Mutations in a minibinder against a Pseudomonadota tail protein

The target is a tail protein from Pseudomonadota, possibly a single domain of it: MTRTKANLAASTAIATAATPEVRTVTLDAPFTRGETKIETVLVRKPKSGSLRGLSLSGLLNLEYGALETLLPRITDPMLSKQDIANLDPADLTQLGSEVMDFLLPKGAKQDLSQRT

The starting binder is: SKERDKVLERLKKEYSKLMPEEDADEMVETIKAFDNLEDEETLEMIFAIMYRLYMIEVEKRANNQ

Predicted structure:
């Protein structure tokens, strides 16, 4: 049990007010790029510049062209268009759902009845 | 962009009757992040889509919680 030694980390894990929101996606079908195995992808909350030229409706509907354009801008490790084209469909859908979640109001994801 | 801002304010007021004002406000800010959304008809469609997805997520969380 190392939670007491990581008090700041635990606070960071619960509260995201000071830093950009990041979501972690564990791939159902990990893949290899060069000598590196990609098993987990971090998805950052898009900034206005990353959204330039994109269709909001396309992102909200998980359209491939919109996701193909946005994901390289906000993923770590960066997913190239080639990587996206070869993703397991379930992994692409999960990545898209994280993007969609960033675009919806935070109140949709928080149960107000649990706040006192 | 002045016309867009007026349309967005009208739509925010309309949707604040259906959802918390702070959530409707966040929808406006998200839409403003996209530089290609100026047309009133398109903005009305986007609000409707976002509201529907918002309500789906709210109800999904309510059913799981």
């Amino acid at each position: 049990m190392t939670r007491t030694k990581a008090n700041l980390a635990a606070s960071t894990a619960i509260a995201t007010a000071a830093t950009p929101e990041v979501r972690t996606v564990t791939l159902d079908a990990p893949f290899t790029r060069g000598e590196t195995k990609i098993e987990t992808v971090l998805v950052r909350k898009p900034k206005s510049g990353s959204l330039r030229g994109l269709s909001l409706s396309g992102l909200l509907n998980l359209e491939y062209g919109a996701l193909e354009t946005l994901l390289p801008r906000i993923t770590d490790p960066m997913l190239s268009k080639q990587d996206i084209a070869n993703l397991d469909p379930a992994d692409l859908t999960q990545l898209g759902s994280e993007v969609m979640d960033f675009l919806l109001p935070k109140g949709a994801k928080q149960d107000l009845s649990q706040r006192t | 962009s002045k016309e867009r801002d007026k349309v967005l304010e009208r739509l925010k007021k309309e949707y604040s009757k259906l959802m918390p004002e702070e959530d409707a406000d966040e929808m406006v800010e998200t839409i403003k992040a996209f530089d290609n959304l100026e047309d009133e008809e398109t903005l009305e469609m986007i609000f409707a889509i976002m509201y529907r997805l918002y309500m789906i997520e709210v109800e999904k969380r309510a059913n799981n919680q």

All structures and effects described here are computed, not measured, and come from comparing predicted interfaces.

The first design puts isoleucine in place of the binder's Asp23, which sits in helix 2 against the target's Pro105. The binder bearing this mutation is predicted to engage the target far less tightly than the starting design does. It has no reliable pose, so the contacts cannot explain the loss, though a β-branched hydrophobic side chain may simply suit this site poorly.

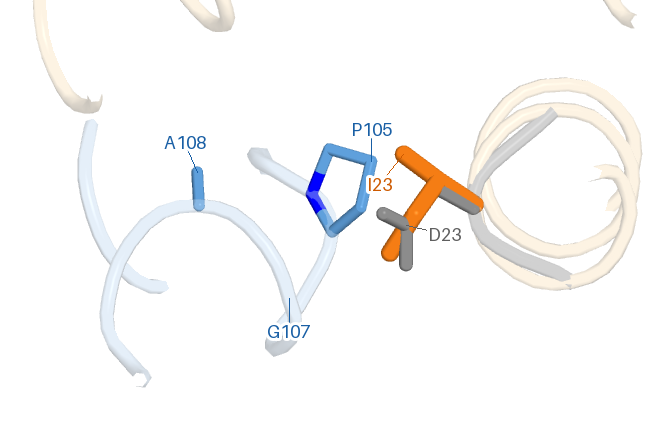
Isoleucine in place of Asp23, laid onto the earlier pose near target Pro105, Gly107 and Ala108, with the old side chain gray, the new one orange and the target's residues blue. Only one of the repeated predictions is pictured each time, with dashes for its possible hydrogen bonds; the text goes by what most predictions agree on, which may be fewer bonds.

Next come leucine in place of Ile46 and tryptophan in place of Val58, both in the binder's helix 3. Ile46 rests on the target's Leu56 and Ser57, and Val58 on its Ala108. Predicted binding is greatly diminished by the pair. The binder's placement becomes uncertain, and either leucine's different branching or tryptophan's bulk could be responsible.

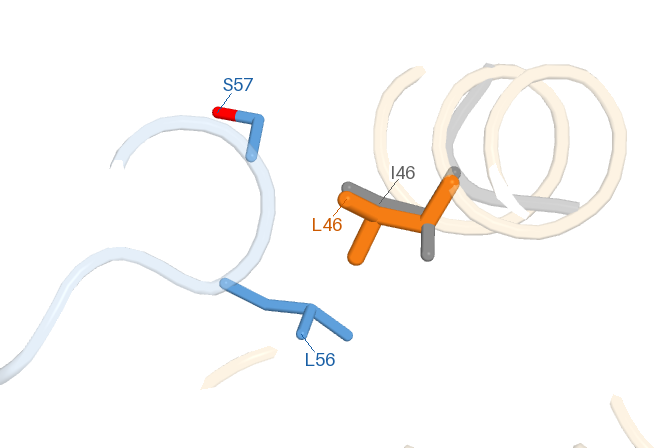
Leucine in place of Ile46, laid onto the earlier pose beside target Leu56 and Ser57.

Another design shortens two helix 3 side chains, with valine in place of Leu53 and aspartate in place of Glu57. Leu53 touches the target's Leu60, Met100 and Leu104, while Glu57 touches target Ala108 and lies near the like charge of target Asp101. Relative to the start, this design is expected to bind far worse. No dependable pose emerges. Valine may fall short of the hydrophobic patch, and both new residues favor helices less than the old ones.

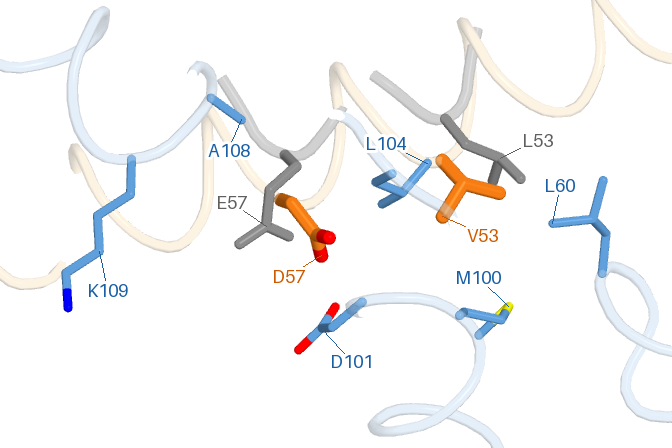
Valine in place of Leu53 and aspartate in place of Glu57, with target Leu60, Met100, Asp101, Leu104 and Ala108.

Glutamine in place of Glu26 is paired with tryptophan in place of Ile46. Glu26, in helix 2, lies against target Pro105 and hydrogen bonds to the backbone of target Lys106, while Ile46 covers target Leu56 and Ser57. The variant shows reduced binding in the prediction, so the starting design stays. Without a trustworthy pose, the lost charge and the added bulk remain equally open explanations.

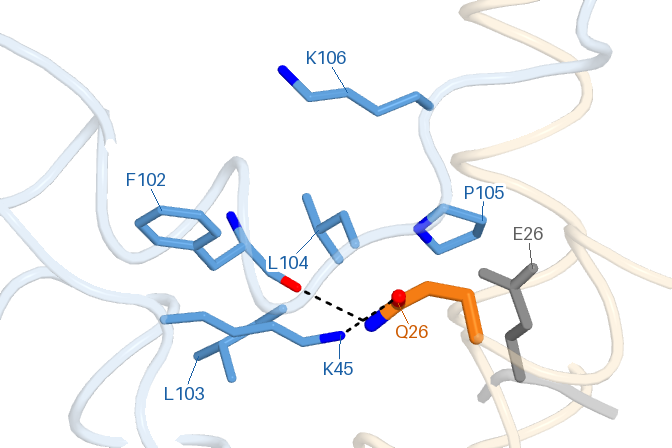
Glutamine in place of Glu26, with target Lys45 and Phe102 through Lys106.

The next design has tyrosine in place of Phe34 and glutamate in place of Val58. Phe34 reaches from a binder loop into the target's Leu51, Leu54, Leu56, Leu59 and Leu103, and Val58 meets target Ala108. Together the mutations strongly destabilize the modelled complex. The new contacts cannot be read reliably. Burying a hydroxyl among leucines is plausibly costly, but the new charge at position 58 may also contribute.

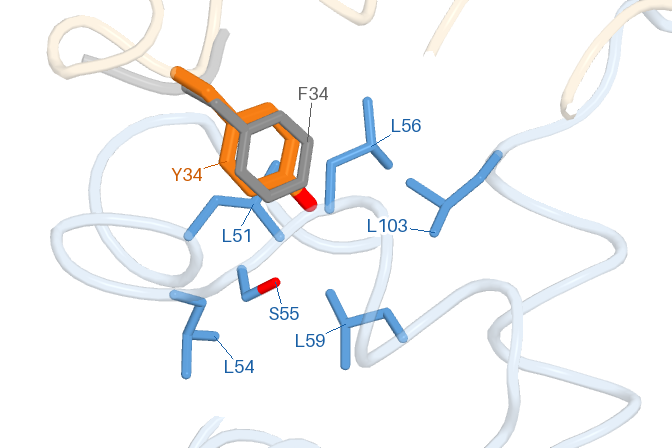
Tyrosine in place of Phe34, laid onto the earlier pose among target Leu51, Leu54, Leu56, Leu59 and Leu103.

Tyrosine in place of Glu26 is tried alone, replacing the side chain that contacts the target's Pro105 and Lys106 backbone. Once it is in the sequence, predicted affinity is higher, and this becomes the best design so far. Tyr26 lies against target Leu104 and Pro105 and hydrogen bonds to target Lys45 and the backbone of Phe102. A ring with a polar tip probably suits a site that offers both nonpolar surface and hydrogen bond partners. Elsewhere, binder Thr30 gains contact with target Leu56 and a hydrogen bond to the Leu103 backbone, binder Met50 reaches target Leu104, and binder Glu57 leaves target Ala108.

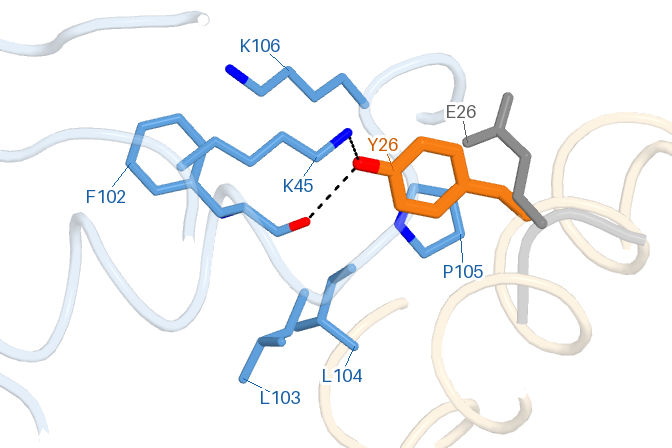
Tyrosine in place of Glu26, with target Lys45, Phe102, Leu104, Pro105 and Lys106.

With Tyr26 carried forward, aspartate goes in place of Arg61 and methionine in place of Gln65. Arg61, late in helix 3, touches target Lys109, and the terminal Gln65 has no steady partner. This binder is predicted to engage the target about as tightly as the best design so far, and neither mutation is kept. Asp61 only grazes target Ala108, Lys109 and Asp111, and Met65 stays free, suggesting that this end of the binder contributes little in this design.

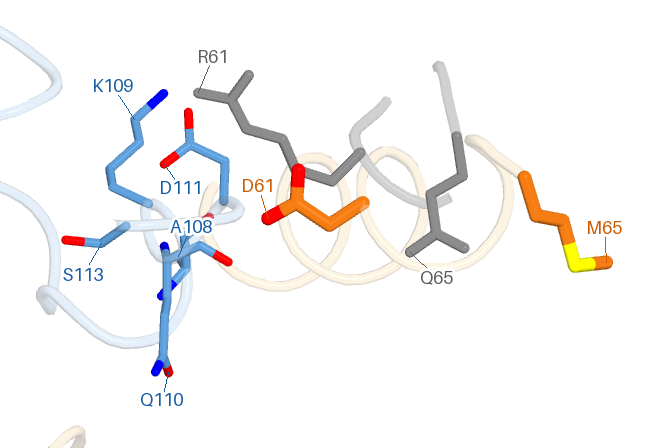
Aspartate in place of Arg61 and methionine in place of Gln65, with target Ala108 through Asp111 and Ser113.

Phenylalanine in place of Asp23 is examined with isoleucine in place of Val58. Asp23 now touches the target's Pro105 and Gly107, close to the like charge of its Asp111, and Val58 touches target Ala108 and Leu112. Computed binding is sharply diminished. The pose is too uncertain to show why, but any relief of charge repulsion appears to be outweighed.

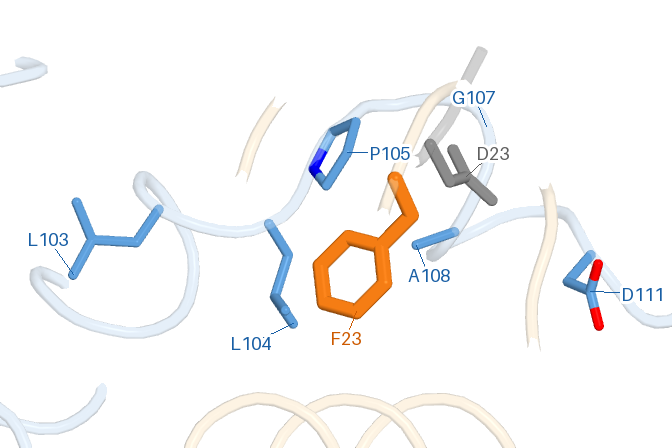
Phenylalanine in place of Asp23, with target Pro105, Gly107, Ala108 and Asp111.

Valine in place of Leu53 returns, this time with phenylalanine in place of Tyr54. Leu53 sits on target Leu60 and Leu104, and Tyr54 on target Pro105 and Ala108. Relative to the best design so far, the pair is predicted to bind far worse. There is no reliable pose to inspect. Both designs containing Val53 fare badly, which hints that leucine's reach matters, although neither isolates that mutation.

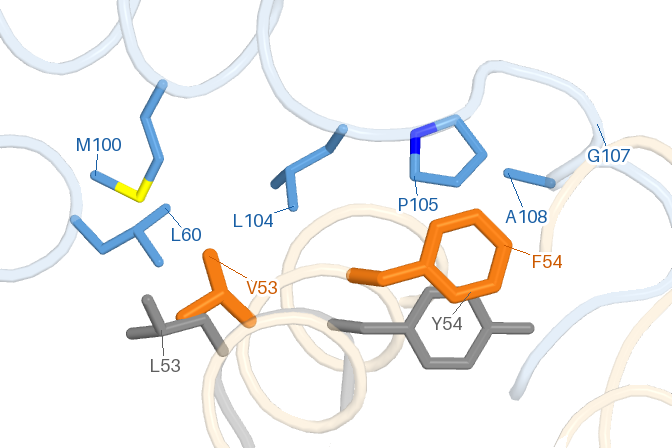
Valine in place of Leu53 and phenylalanine in place of Tyr54, with target Leu60, Leu104, Pro105 and Ala108.

Isoleucine in place of Asp23 is now combined with histidine in place of Asn36. Asp23 lies by target Pro105, Gly107 and Asp111, and Asn36, in the binder's loop, hydrogen bonds to the backbone of target Leu54. The variant shows greatly reduced predicted binding. Its placement is again uncertain. Ile23 alone is damaging in the starting design and could account for this, so little can be concluded about His36.

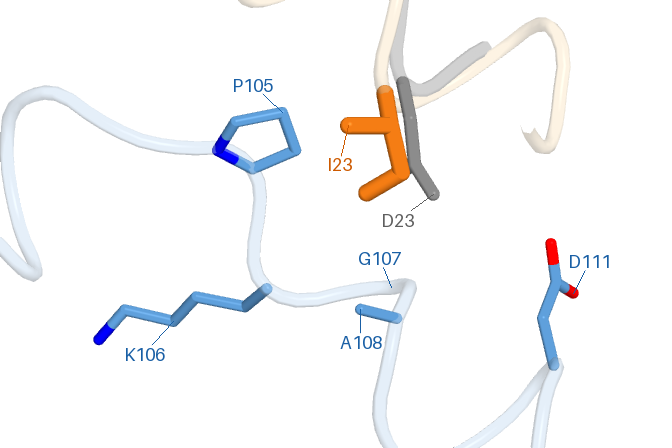
Isoleucine in place of Asp23, laid onto the earlier pose near target Pro105 through Ala108 and Asp111.

The following design puts phenylalanine in place of Leu18 and lysine in place of Glu57. Leu18, in helix 1, makes no lasting target contact, and Glu57 still faces the negative charge of target Asp101. The mutations stabilize the modelled complex, and both are carried forward. Lys57 forms a salt bridge with Asp101, hydrogen bonds to the target backbone at Asp101 and Pro105, and leans on target Lys106. Binder Tyr54 shifts from target Ala108 to Gly107, and binder Val58 also leaves Ala108. Turning repulsion into attraction is the likely reason for the gain, since Phe18 stays off the target, but the two mutations are not tested apart.

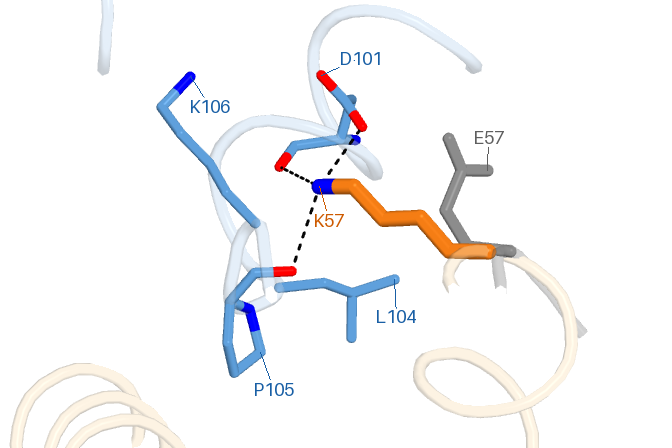
Lysine in place of Glu57, with target Asp101, Leu104, Pro105 and Lys106.

Glutamine in place of Ile49 comes with arginine in place of Lys60, both in the binder's helix 3. Ile49 only brushes target Leu60, and binder Lys60 has no steady contact. With these in the sequence, expected affinity is higher, and both join the best design so far. Gln49 hydrogen bonds to the target's Ser57 and Asn61 while resting on its Leu60, and Arg60 finds no partner. Glutamine probably helps by reaching polar groups that isoleucine cannot bond with, though a contribution from Arg60 is not excluded.

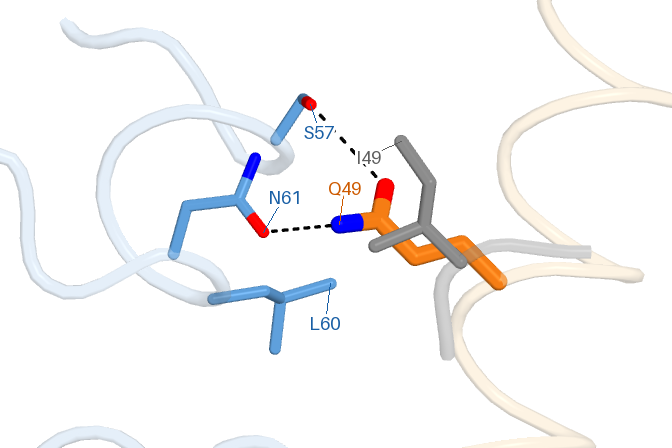
Glutamine in place of Ile49, with target Ser57, Leu60 and Asn61.

Arginine then goes in place of Gln49, and isoleucine in place of Met50. Gln49 bridges target Ser57 and Asn61, and Met50 touches target Leu104. The binder bearing both is predicted to engage the target less tightly than the best design so far. Arg49 keeps target Leu60 and Asn61 but loses the bond to Ser57, and Ile50 only skims the target. Binder Ile46 also loses target Ser57, while binder Phe34 gains target Ser55. The missing hydrogen bond, the looser packing or both may explain the decline.

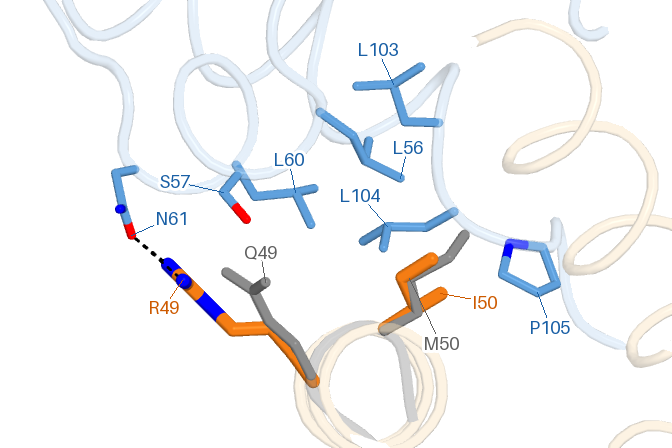
Arginine in place of Gln49 and isoleucine in place of Met50, with target Leu56, Ser57, Leu60, Asn61 and Leu104.

Leucine in place of Gln65 changes the binder's C-terminal residue, which has no regular contact with the target. Predicted binding is essentially unaffected, and the mutation is not kept. Leu65 is likewise unengaged, so the position probably lies outside the interface.

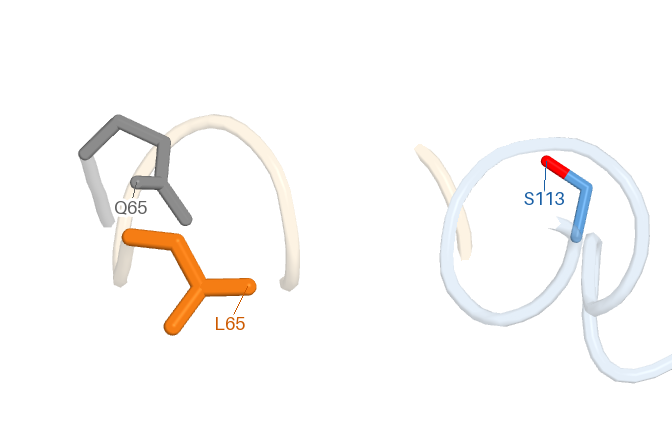
Leucine in place of Gln65, with target Ser113.

Histidine in place of Met27 is paired with glutamate in place of Arg61. Met27, in helix 2, touches target Pro105, and Arg61 by now hydrogen bonds to the target's Lys106 backbone and touches its Gln110. Relative to the best design so far, this one is expected to bind far worse. His27 still meets Pro105, but Glu61 makes no steady contact. An acid at position 61 is tolerated in an earlier design, so the loss may reflect Arg61's newer contacts, a poorer fit of histidine against the proline, or both.

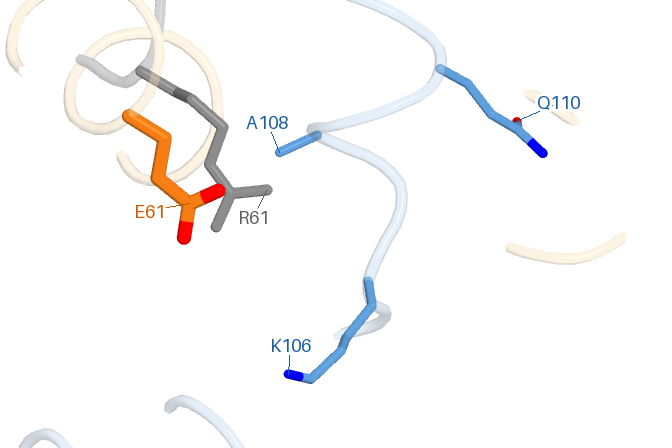
Glutamate in place of Arg61, with target Lys106, Ala108 and Gln110.

Tryptophan in place of Tyr26 replaces the ring that covers target Leu104 and Pro105 and bonds to target Lys45 and the Phe102 backbone. The variant shows greatly reduced binding in the prediction. Trp26 touches Lys45, Leu104 and Pro105 but makes neither hydrogen bond, and binder Thr30 loses its contact with target Leu56 and its bond to the Leu103 backbone. The site seems to need tyrosine's hydroxyl and size as well as an aromatic surface.

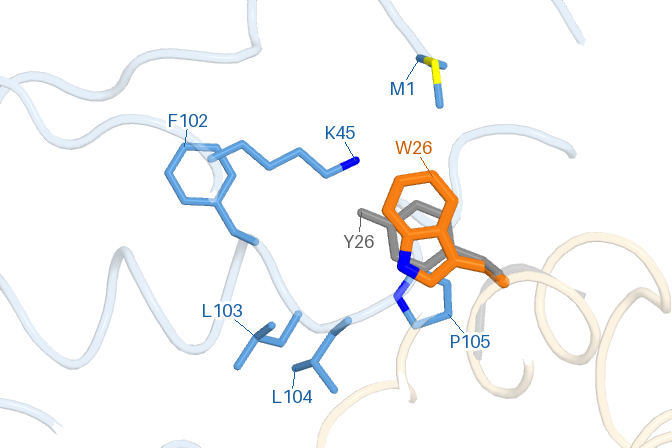
Tryptophan in place of Tyr26, with target Lys45 and Phe102 through Pro105.

The best design overall carries Phe18, Tyr26, Gln49, Lys57 and Arg60. It has a confidently modelled interface and is predicted to bind far better than the start. Its sequence is: SKERDKVLERLKKEYSKFMPEEDADYMVETIKAFDNLEDEETLEMIFAQMYRLYMIKVERRANNQ

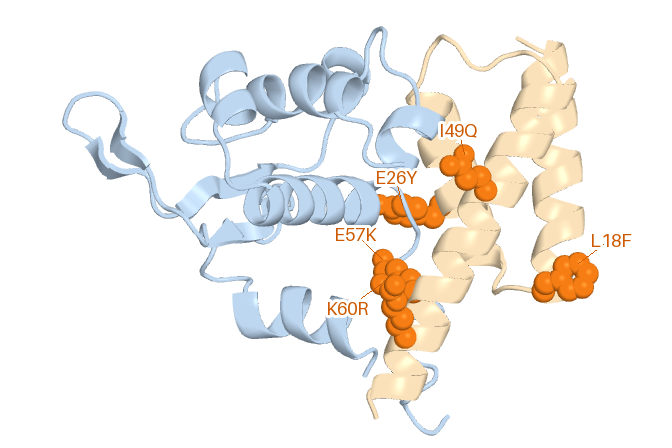
The whole final complex, with the target pale blue, the binder pale orange and the side chains that differ from the start as orange spheres.

The predictions favor a binder that covers the target's leucines and Pro105 with nonpolar surface and pairs with the polar groups around them. In the model, binder Phe34 fills the leucine cluster, supported by Thr30, Leu37 and Ile46 on target Leu56 and by Asn36 on the target's Leu54 backbone. Binder Met50 and Leu53 cover target Leu104, and Met27 and Tyr54 flank target Pro105. The clearest preference is tyrosine at binder position 26, where it both packs and hydrogen bonds. Paired mutations also support a positive side chain at 57, facing target Asp101, and an amide at 49, reaching target Ser57 and Asn61.

The predictions also favor keeping Asp23, and Arg61 where it reaches the target backbone, while position 65 appears indifferent. They disfavor isoleucine at 23 and tryptophan at 26. With less certainty, because the evidence comes only from pairs, they advise against phenylalanine at 23, histidine at 27, a hydroxyl at 34, β-branched residues at 50 or 53, and the replacements tried for Ile46 and Val58.